Researcher: The target is META domain-containing protein from Hymenobacter, and the binder is a 64-residue minibinder.
Target sequence: MRLPFYSASAALCLLTASLLPGCIHPVEDEPRPAEPPLLDTRWQLTILGTTPVSEMPNFFAKPDFQLSTGTGRLMAHAYCNGIGGAFTTAAENKLSFDQLTVTLATCEDDATGFENNYFMALRATRRFLVLDSTLRLFDDTNPEPVAYFRVAR
Starting binder sequence: GIETIYFNSKDISFKDLLNLLSEIAKKVKEEGGEVEVEQISDNELLATIKTPEGEKEYLIKLIQ

The predicted pose of the binder on its target:
Amino acid sequence: MRLPFYSASAALCLLTASLLPGCIHPVEDEPRPAEPPLLDTRWQLTILGTTPVSEMPNFFAKPDFQLSTGTGRLMAHAYCNGIGGAFTTAAENKLSFDQLTVTLATCEDDATGFENNYFMALRATRRFLVLDSTLRLFDDTNPEPVAYFRVAR
Amino acid sequence: GIETIYFNSKDISFKDLLNLLSEIAKKVKEEGGEVEVEQISDNELLATIKTPEGEKEYLIKLIQ
């Protein structure tokens, strides 16, 4: 039965083109304000593990994170040290980092624990989700994010 | 050259090692130096200690 095969192909085109007679999806005509892209967005850390950054004592630094398509590099600032590395993205929101580097300058205000925890969260990252203008990073086993970010100003 | 140091992963975790290197970095700073760490693999770190006297590299491996 090959006629349904051709008809199924035509129907599949209509379905895959999101009902083509209005098949230009309304979302394309009126894009929702809208999730920032993972890449080339500057993200500001808001929660590391279960600890809000705002609750850390004397912590006025704004730790951040950016993945540059131009360089293929992760660039992040923890407190007084920077973290760099290479990143890989793949289908199904996969994200991982390699060749992570960090300087270990001595921070004022006892921030070493935070910086090492931030490094460890990046090391553990295997997936991401951008939702409600937040970026969430996940390891490969836990349902809870290892880190939360908002778009930096 | 590069010196290689081994730890048993049952005795020290990667996080414990990073914290230990942070403590070493405090003493290195007192001597006018700096420490940089690169993760080479899930169980290997390259620690670079830079002082006015020179630079030394340590490949640290966590073994099972």
Every structure and every binding outcome discussed here is computed by a model; none has been measured. The starting binder is the first template. What does the first mutant do, with serine 22 to arginine and lysine 26 to glutamate, both in helix 1?

Modeller: The predicted effect is strongly negative, so the template stays as it is. Ser22 hydrogen-bonds to the target's Asn116. Arg22 keeps that bond, reaches Leu104 and Thr112, and adds a salt bridge with Glu115. Glu26 still rests against Thr106, as Lys26 does. The contacts don't explain so large a drop, and the pair doesn't show which substitution is responsible.

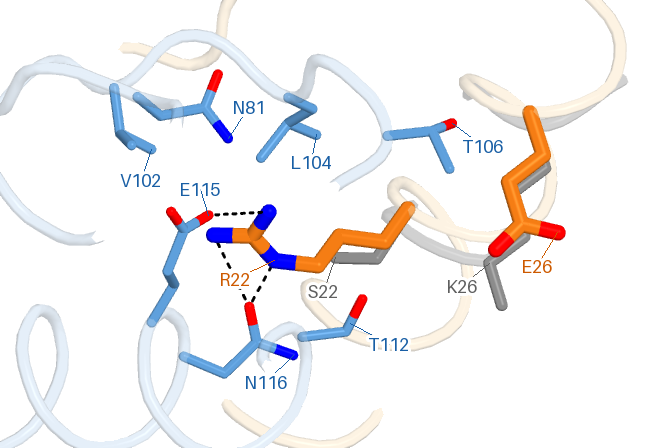
Serine 22 to arginine and lysine 26 to glutamate, with the old side chains in gray, the new ones in orange and target residues including Leu104, Thr106, Glu115 and Asn116 in blue. These views use one predicted model apiece and draw its polar contacts as dashes; only those that persist from model to model count as bonds in the text.

Researcher: Next is a single substitution in strand 2, valine 35 to methionine. How does it compare?

Modeller: It is inferior by the score, plainly though not drastically, and the template is unchanged. Val35 pairs backbone to backbone with the target's Leu104 and also lays its side chain against that residue. Met35 does both as well. With the same contacts before and after, the interface offers no explanation for the loss.

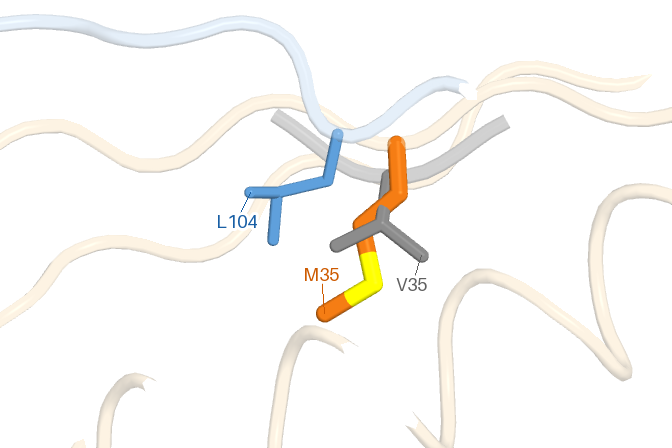
Valine 35 to methionine, beside the target's Leu104.

Researcher: What if valine 35 to methionine is combined with glutamine 39 to leucine, further along strand 2?

Modeller: That mutant is expected to reduce affinity by a large margin, and it is set aside. Met35 again keeps the Leu104 contacts. Gln39 pairs through its backbone with the target's Leu100, while its side chain hydrogen-bonds to Arg123 and lies against it. Leu39 keeps the backbone pairing and touches Leu100 and Arg123, but the hydrogen bond is gone, and the binder's Phe14 loses its contact with Phe119. A likely reason is that leucine has no polar group to offer Arg123.

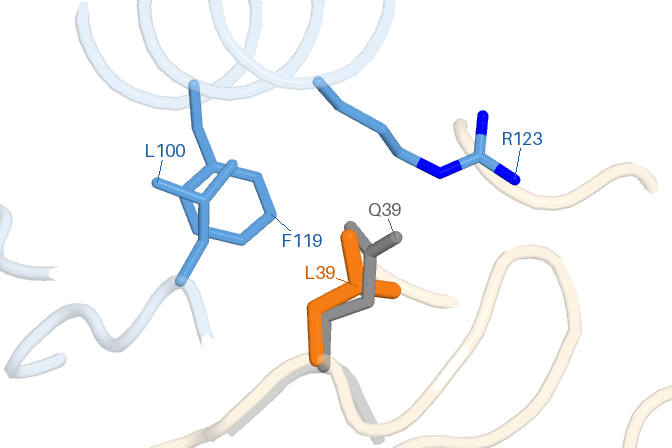
Glutamine 39 to leucine, with the target's Leu100, Phe119 and Arg123.

Researcher: The next mutant has three substitutions: lysine 15 to leucine and asparagine 19 to aspartate in helix 1, and glutamine 39 to histidine in strand 2.

Modeller: By the score it is far inferior to the template, which stands. The model can't place this mutant reliably, so its new contacts can't be read. At stake are the hydrogen bonds from Lys15 to the target's Asn117, from Asn19 to Asn116 and from Gln39 to Arg123. Leucine 15 can't replace the first of these, which may contribute, but the three effects can't be separated.

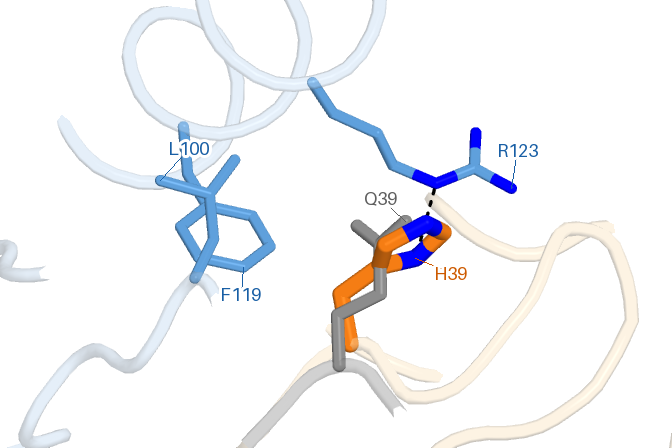
Glutamine 39 to histidine, with the target's Leu100, Phe119 and Arg123.

Researcher: Another triple: leucine 21 to phenylalanine and alanine 25 to glutamate in helix 1, with glutamate 38 to arginine in strand 2. What is predicted?

Modeller: A large loss of affinity is expected, and nothing is carried forward. Again the mutant has no trustworthy placement. In the template, Leu21 only grazes the target's Leu104, Ala25 sits against that same leucine, and Glu38 lies on Gln99 and Thr101. Glutamate 25 would bring a charge to a greasy neighbour, a plausible part of the problem, though no single substitution can be blamed.

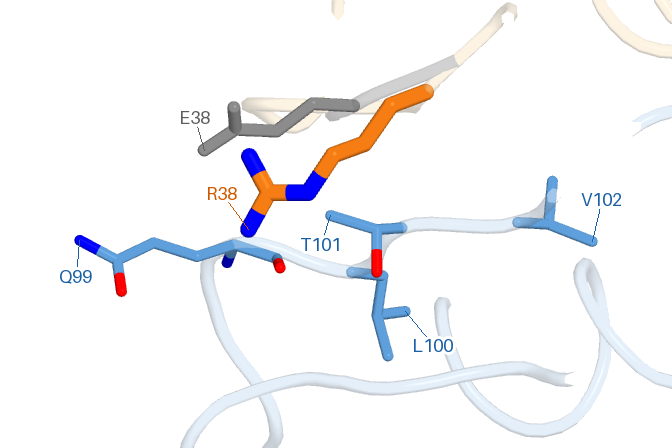
Glutamate 38 to arginine, laid onto the earlier design's pose, near the target's Gln99, Leu100, Thr101 and Val102.

Researcher: Now three in helix 1: phenylalanine 14 to tyrosine, alanine 25 to methionine and lysine 29 to leucine.

Modeller: The predicted effect is negative and large, leaving the template untouched. Phe14 lies across the target's Phe119, Met120 and Arg123, Ala25 meets Leu104, and Lys29 just brushes Thr106. None of the replacements can be located with confidence. Methionine 25 is much bulkier than alanine and may not fit beside Leu104, but that is only one candidate among three.

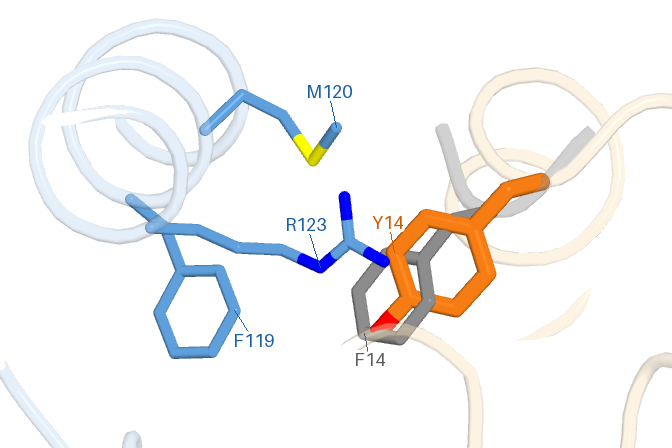
Phenylalanine 14 to tyrosine, laid onto the earlier design's pose, near the target's Phe119, Met120 and Arg123.

Researcher: Consider valine 37 to alanine alone, in strand 2.

Modeller: This one is superior by the score, a plain gain, and alanine 37 becomes part of the template. Val37 pairs backbone to backbone with the target's Val102 and rests its side chain on Leu104. Ala37 keeps the pairing and gives up the side-chain contact. The smaller residue may simply suit the space better, although the contact list shows only a loss.

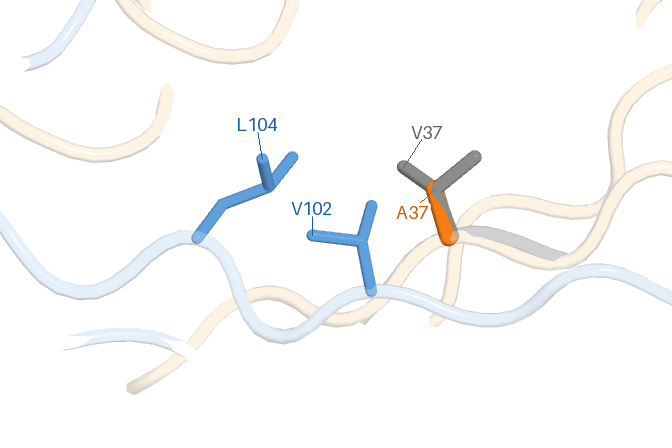
Valine 37 to alanine, near the target's Val102 and Leu104.

Researcher: With alanine 37 in place, how does glutamine 39 to leucine do by itself?

Modeller: It is expected to reduce affinity sharply, so Gln39 remains. Leu39 holds the backbone pairing with the target's Leu100 and touches Leu100 and Arg123. The side-chain hydrogen bond to Arg123 disappears, as does the contact between the binder's Phe14 and Phe119. Since this is a lone substitution, the loss belongs to it, and the likely cause is a nonpolar side chain facing a charged arginine.

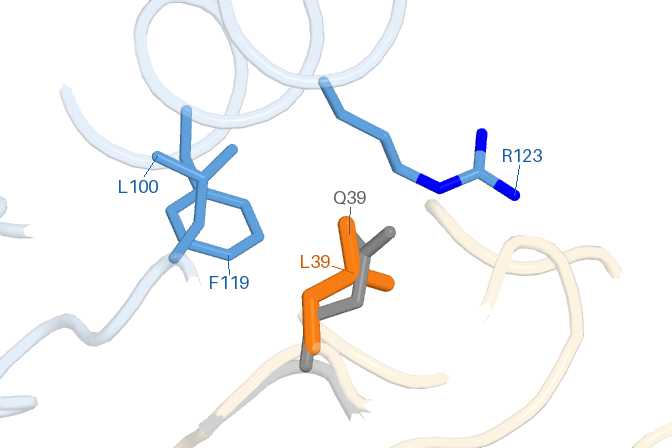
Glutamine 39 to leucine as a single substitution, with the target's Leu100, Phe119 and Arg123.

Researcher: Next, two neighbours in strand 2: valine 35 to methionine again, now with glutamate 38 to lysine.

Modeller: The pair is expected to enhance affinity, a plain improvement, and both substitutions enter the template. Met35 has the same contacts with the target's Leu104 as Val35. Glu38 touches only Thr101 in this template, whereas Lys38 covers Gln99 as well, perhaps because its side chain is longer. Methionine 35 alone scored worse in the starting design, which points towards Lys38, but lysine 38 hasn't been tested alone.

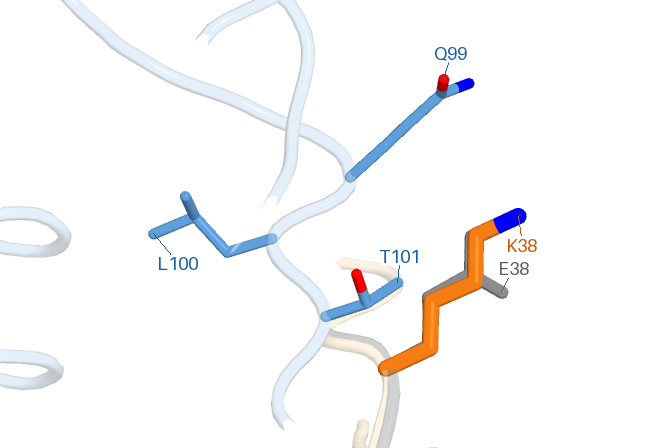
Glutamate 38 to lysine, with the target's Gln99, Leu100 and Thr101.

Researcher: On that template, what about lysine 15 to arginine, leucine 21 to methionine and serine 22 to proline, all in helix 1?

Modeller: The predicted effect is heavily negative, and the template holds. No dependable placement emerges. The template has hydrogen bonds from Lys15 to the target's Asn117 and from Ser22 to Asn116, while Leu21 makes only slight contact with Leu104. Proline disrupts helices and lacks serine's hydroxyl, so it is a reasonable suspect, though the other two changes are not cleared.

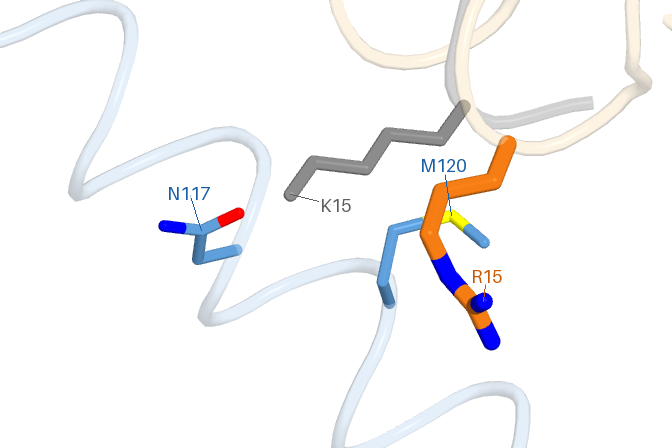
Lysine 15 to arginine, laid onto the earlier design's pose, near the target's Asn117 and Met120.

Researcher: And phenylalanine 14 to methionine with lysine 15 to asparagine in helix 1, plus lysine 38 to glutamine in strand 2?

Modeller: Far inferior by the score, so none of the three is kept. Met14 still covers the target's Met120 and Arg123 but leaves Phe119. Asn15 stays against Met120 yet loses the hydrogen bond to Asn117, possibly because it is shorter than lysine. Gln38 has only faint contact with Gln99, Leu100 and Thr101. All three positions give something up, and their shares can't be divided.

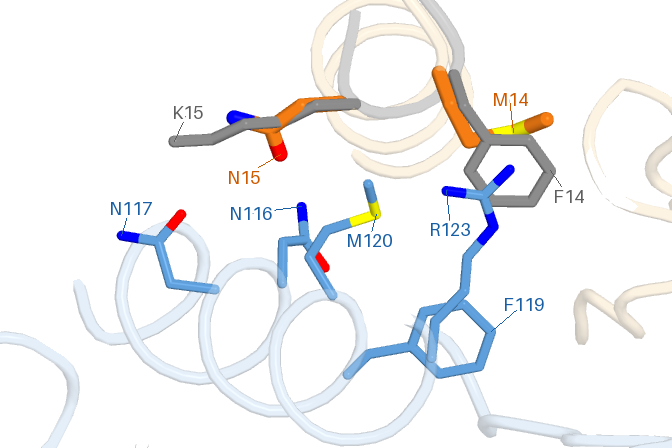
Phenylalanine 14 to methionine and lysine 15 to asparagine, with the target's Asn116, Asn117, Phe119, Met120 and Arg123.

Researcher: Take asparagine 19 to arginine, a single substitution in helix 1.

Modeller: It is predicted to weaken binding, plainly but not severely, and Asn19 stays. Asn19 hydrogen-bonds to the target's Asn116; Arg19 merely skims that residue. Arginine is polar too, so its greater size is the likelier obstacle.

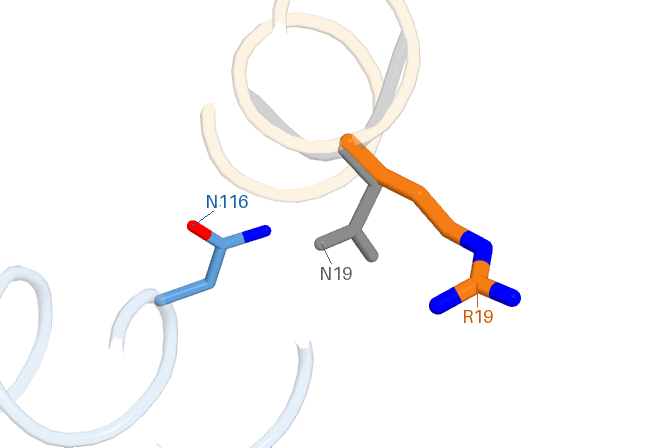
Asparagine 19 to arginine, beside the target's Asn116.

Researcher: Position 39 again, this time glutamine 39 to aspartate.

Modeller: The predicted effect is neutral: the mutant scores about the same as the template, which keeps Gln39. Asp39 retains the backbone pairing with the target's Leu100, touches Leu100 and Arg123, and trades the hydrogen bond to Arg123 for a salt bridge. The backbone of the binder's Ser41 also gains a hydrogen bond to Arg123. An acidic side chain suits a positive arginine, which may be why aspartate can stand in for glutamine.

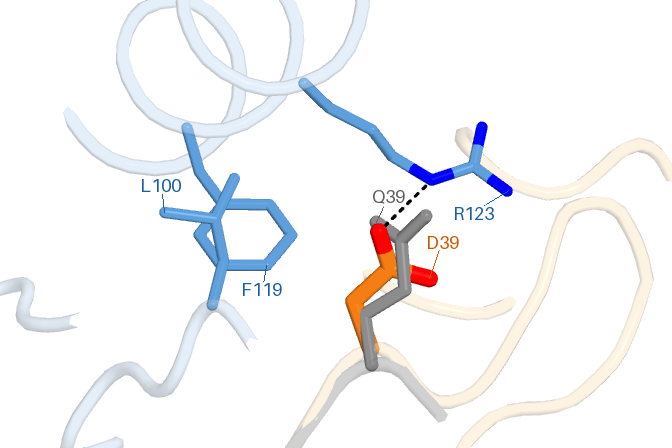
Glutamine 39 to aspartate, with the target's Leu100, Phe119 and Arg123.

Researcher: What of asparagine 19 to leucine, leucine 21 to lysine and serine 22 to isoleucine, together in helix 1?

Modeller: A large drop in affinity is expected, and the template is retained. The mutant can't be placed with confidence. Asn19 and Ser22 both hydrogen-bond to the target's Asn116, and neither leucine nor isoleucine has a side chain that could do so. That loss of polarity may matter, but lysine 21 arrives at the same time.

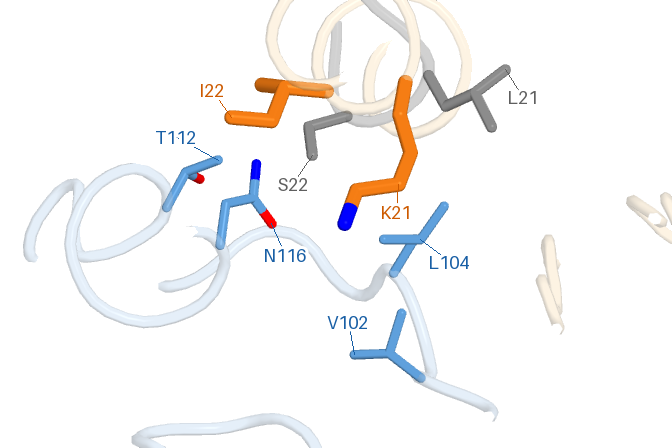
Serine 22 to isoleucine and leucine 21 to lysine, laid onto the earlier design's pose, near the target's Val102, Leu104, Thr112 and Asn116.

Researcher: Could asparagine 19 to arginine fare differently alongside glutamine 39 to aspartate?

Modeller: The double mutant is still inferior by the score, by a plain margin, and is not adopted. Asp39 forms its salt bridge with the target's Arg123, and Ser41's backbone bonds there too. Arg19 again has little contact with Asn116, and this time Ser22 loses its hydrogen bond to that residue as well. Given the two single mutants, arginine 19 is the probable cause.

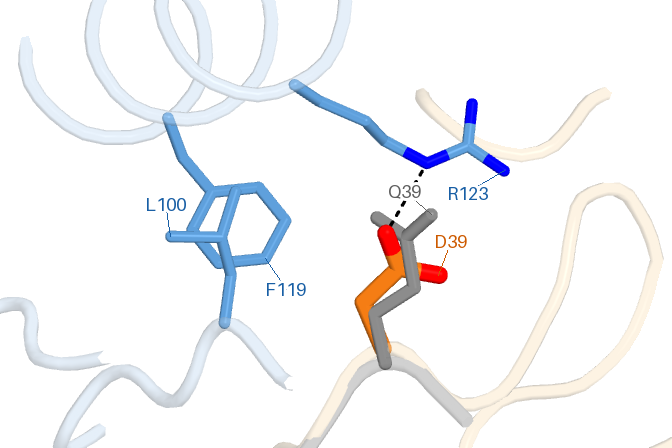
Glutamine 39 to aspartate in the double mutant, with the target's Leu100, Phe119 and Arg123.

Researcher: Then leucine 21 to lysine in helix 1 with lysine 38 to aspartate in strand 2?

Modeller: Strongly negative is the predicted effect, and the template carries on unchanged. There is no reliable placement to inspect. Lys38 lies over the target's Gln99 and Thr101, and Leu21 lightly touches Leu104. Aspartate is shorter than lysine and opposite in charge, so it may not cover the same ground, but the lysine at 21 could be equally at fault.

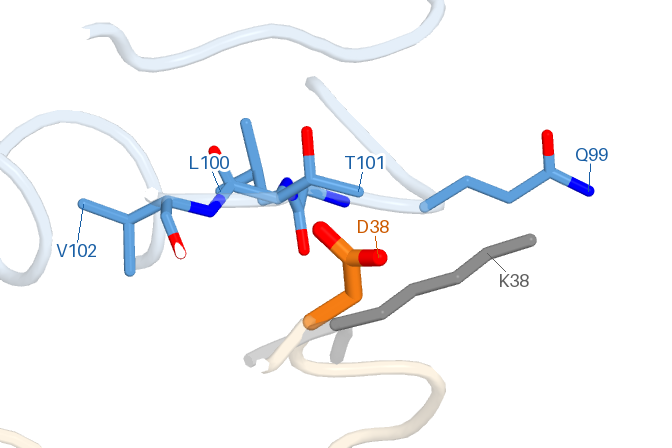
Lysine 38 to aspartate, laid onto the earlier design's pose, near the target's Gln99, Leu100, Thr101 and Val102.

Researcher: Two aromatics next: lysine 15 to tyrosine in helix 1 and methionine 35 to tryptophan in strand 2.

Modeller: The mutant is expected to reduce affinity greatly, and it is dropped. Its interface can't be modelled with confidence. Lys15 bonds to the target's Asn117 and lies on Met120; Met35 sits on Leu104. Bulky, rigid rings may fit poorly at one or both sites, but the pair doesn't say which.

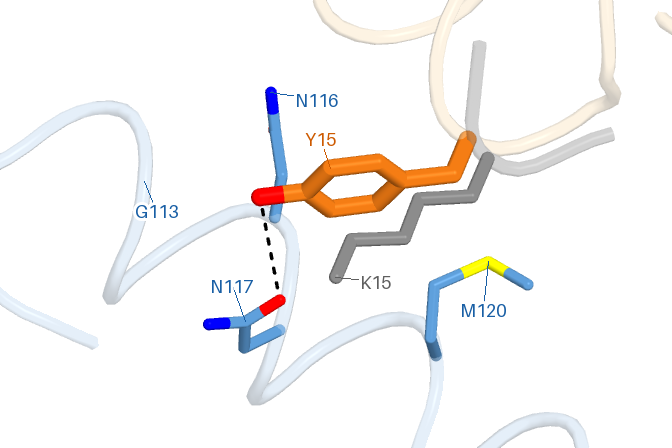
Lysine 15 to tyrosine, with the target's Gly113, Asn116, Asn117 and Met120.

Researcher: Finally for this template, phenylalanine 14 to methionine in helix 1, glutamine 39 to aspartate in strand 2 and leucine 45 to methionine in strand 3?

Modeller: Together they are superior by the score, a plain gain, and all three are carried forward. Met14 keeps only Arg123 of the three target residues Phe14 covers. Asp39 makes the salt bridge with Arg123, joined by a hydrogen bond from Ser41's backbone. Met45 lightly touches Phe119, where Leu45 has no steady contact. Aspartate 39 alone is neutral, so the gain probably needs methionine 14, methionine 45 or the combination; the contacts don't settle which.

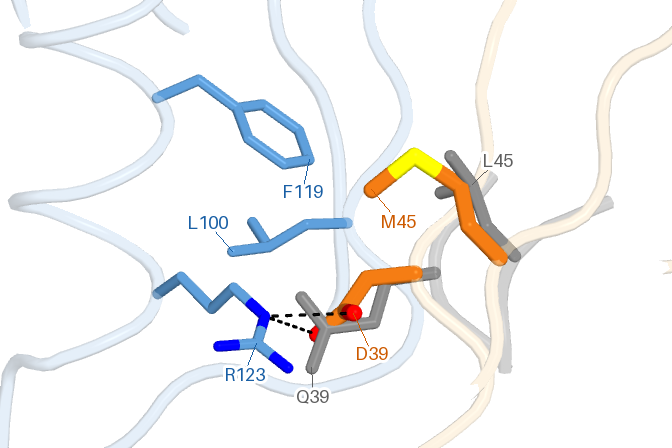
Glutamine 39 to aspartate and leucine 45 to methionine, with the target's Leu100, Phe119 and Arg123.

Researcher: Which design is the overall best, then?

Modeller: This last mutant, predicted to be far better than the starting binder. It carries methionine 14, methionine 35, alanine 37, lysine 38, aspartate 39 and methionine 45.
Final binder sequence: GIETIYFNSKDISMKDLLNLLSEIAKKVKEEGGEMEAKDISDNEMLATIKTPEGEKEYLIKLIQ

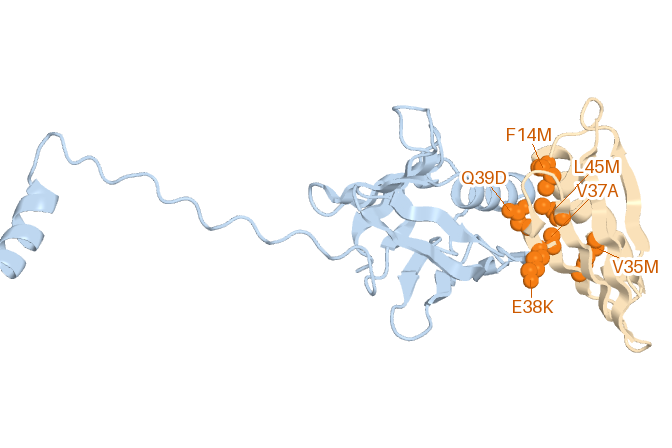
The whole final complex, with the target in pale blue, the binder in pale orange and the side chains that differ from the start as orange spheres.

Researcher: What does this target want from a binder?

Modeller: The predictions favor a strand whose backbone pairs with the target's Leu100, Val102 and Leu104, beside a helix that lies on Asn116, Asn117, Phe119, Met120 and Arg123.

The clearest lesson is at binder position 39, which faces Arg123: glutamine or aspartate serves, while leucine alone is heavily penalized. Position 37 favors small alanine over valine. At 19, asparagine suits Asn116 and arginine does not.

Other lessons are softer, because the edits came together. Lysine 38 arrived in an improving pair, while mutants with glutamine or aspartate there did poorly. Lysine 15, serine 22 and alanine 25 are best left alone, since every mutant that changed them lost heavily. Methionine is acceptable at 35 and 14 in the final setting, though each also appears in a losing mutant. Leu18, never varied, covers Asn116 and Phe119.

What to avoid, on these predictions, is a greasy side chain against Arg123, bulk at position 19 and, more tentatively, bulk or charge at 25 and proline within the helix.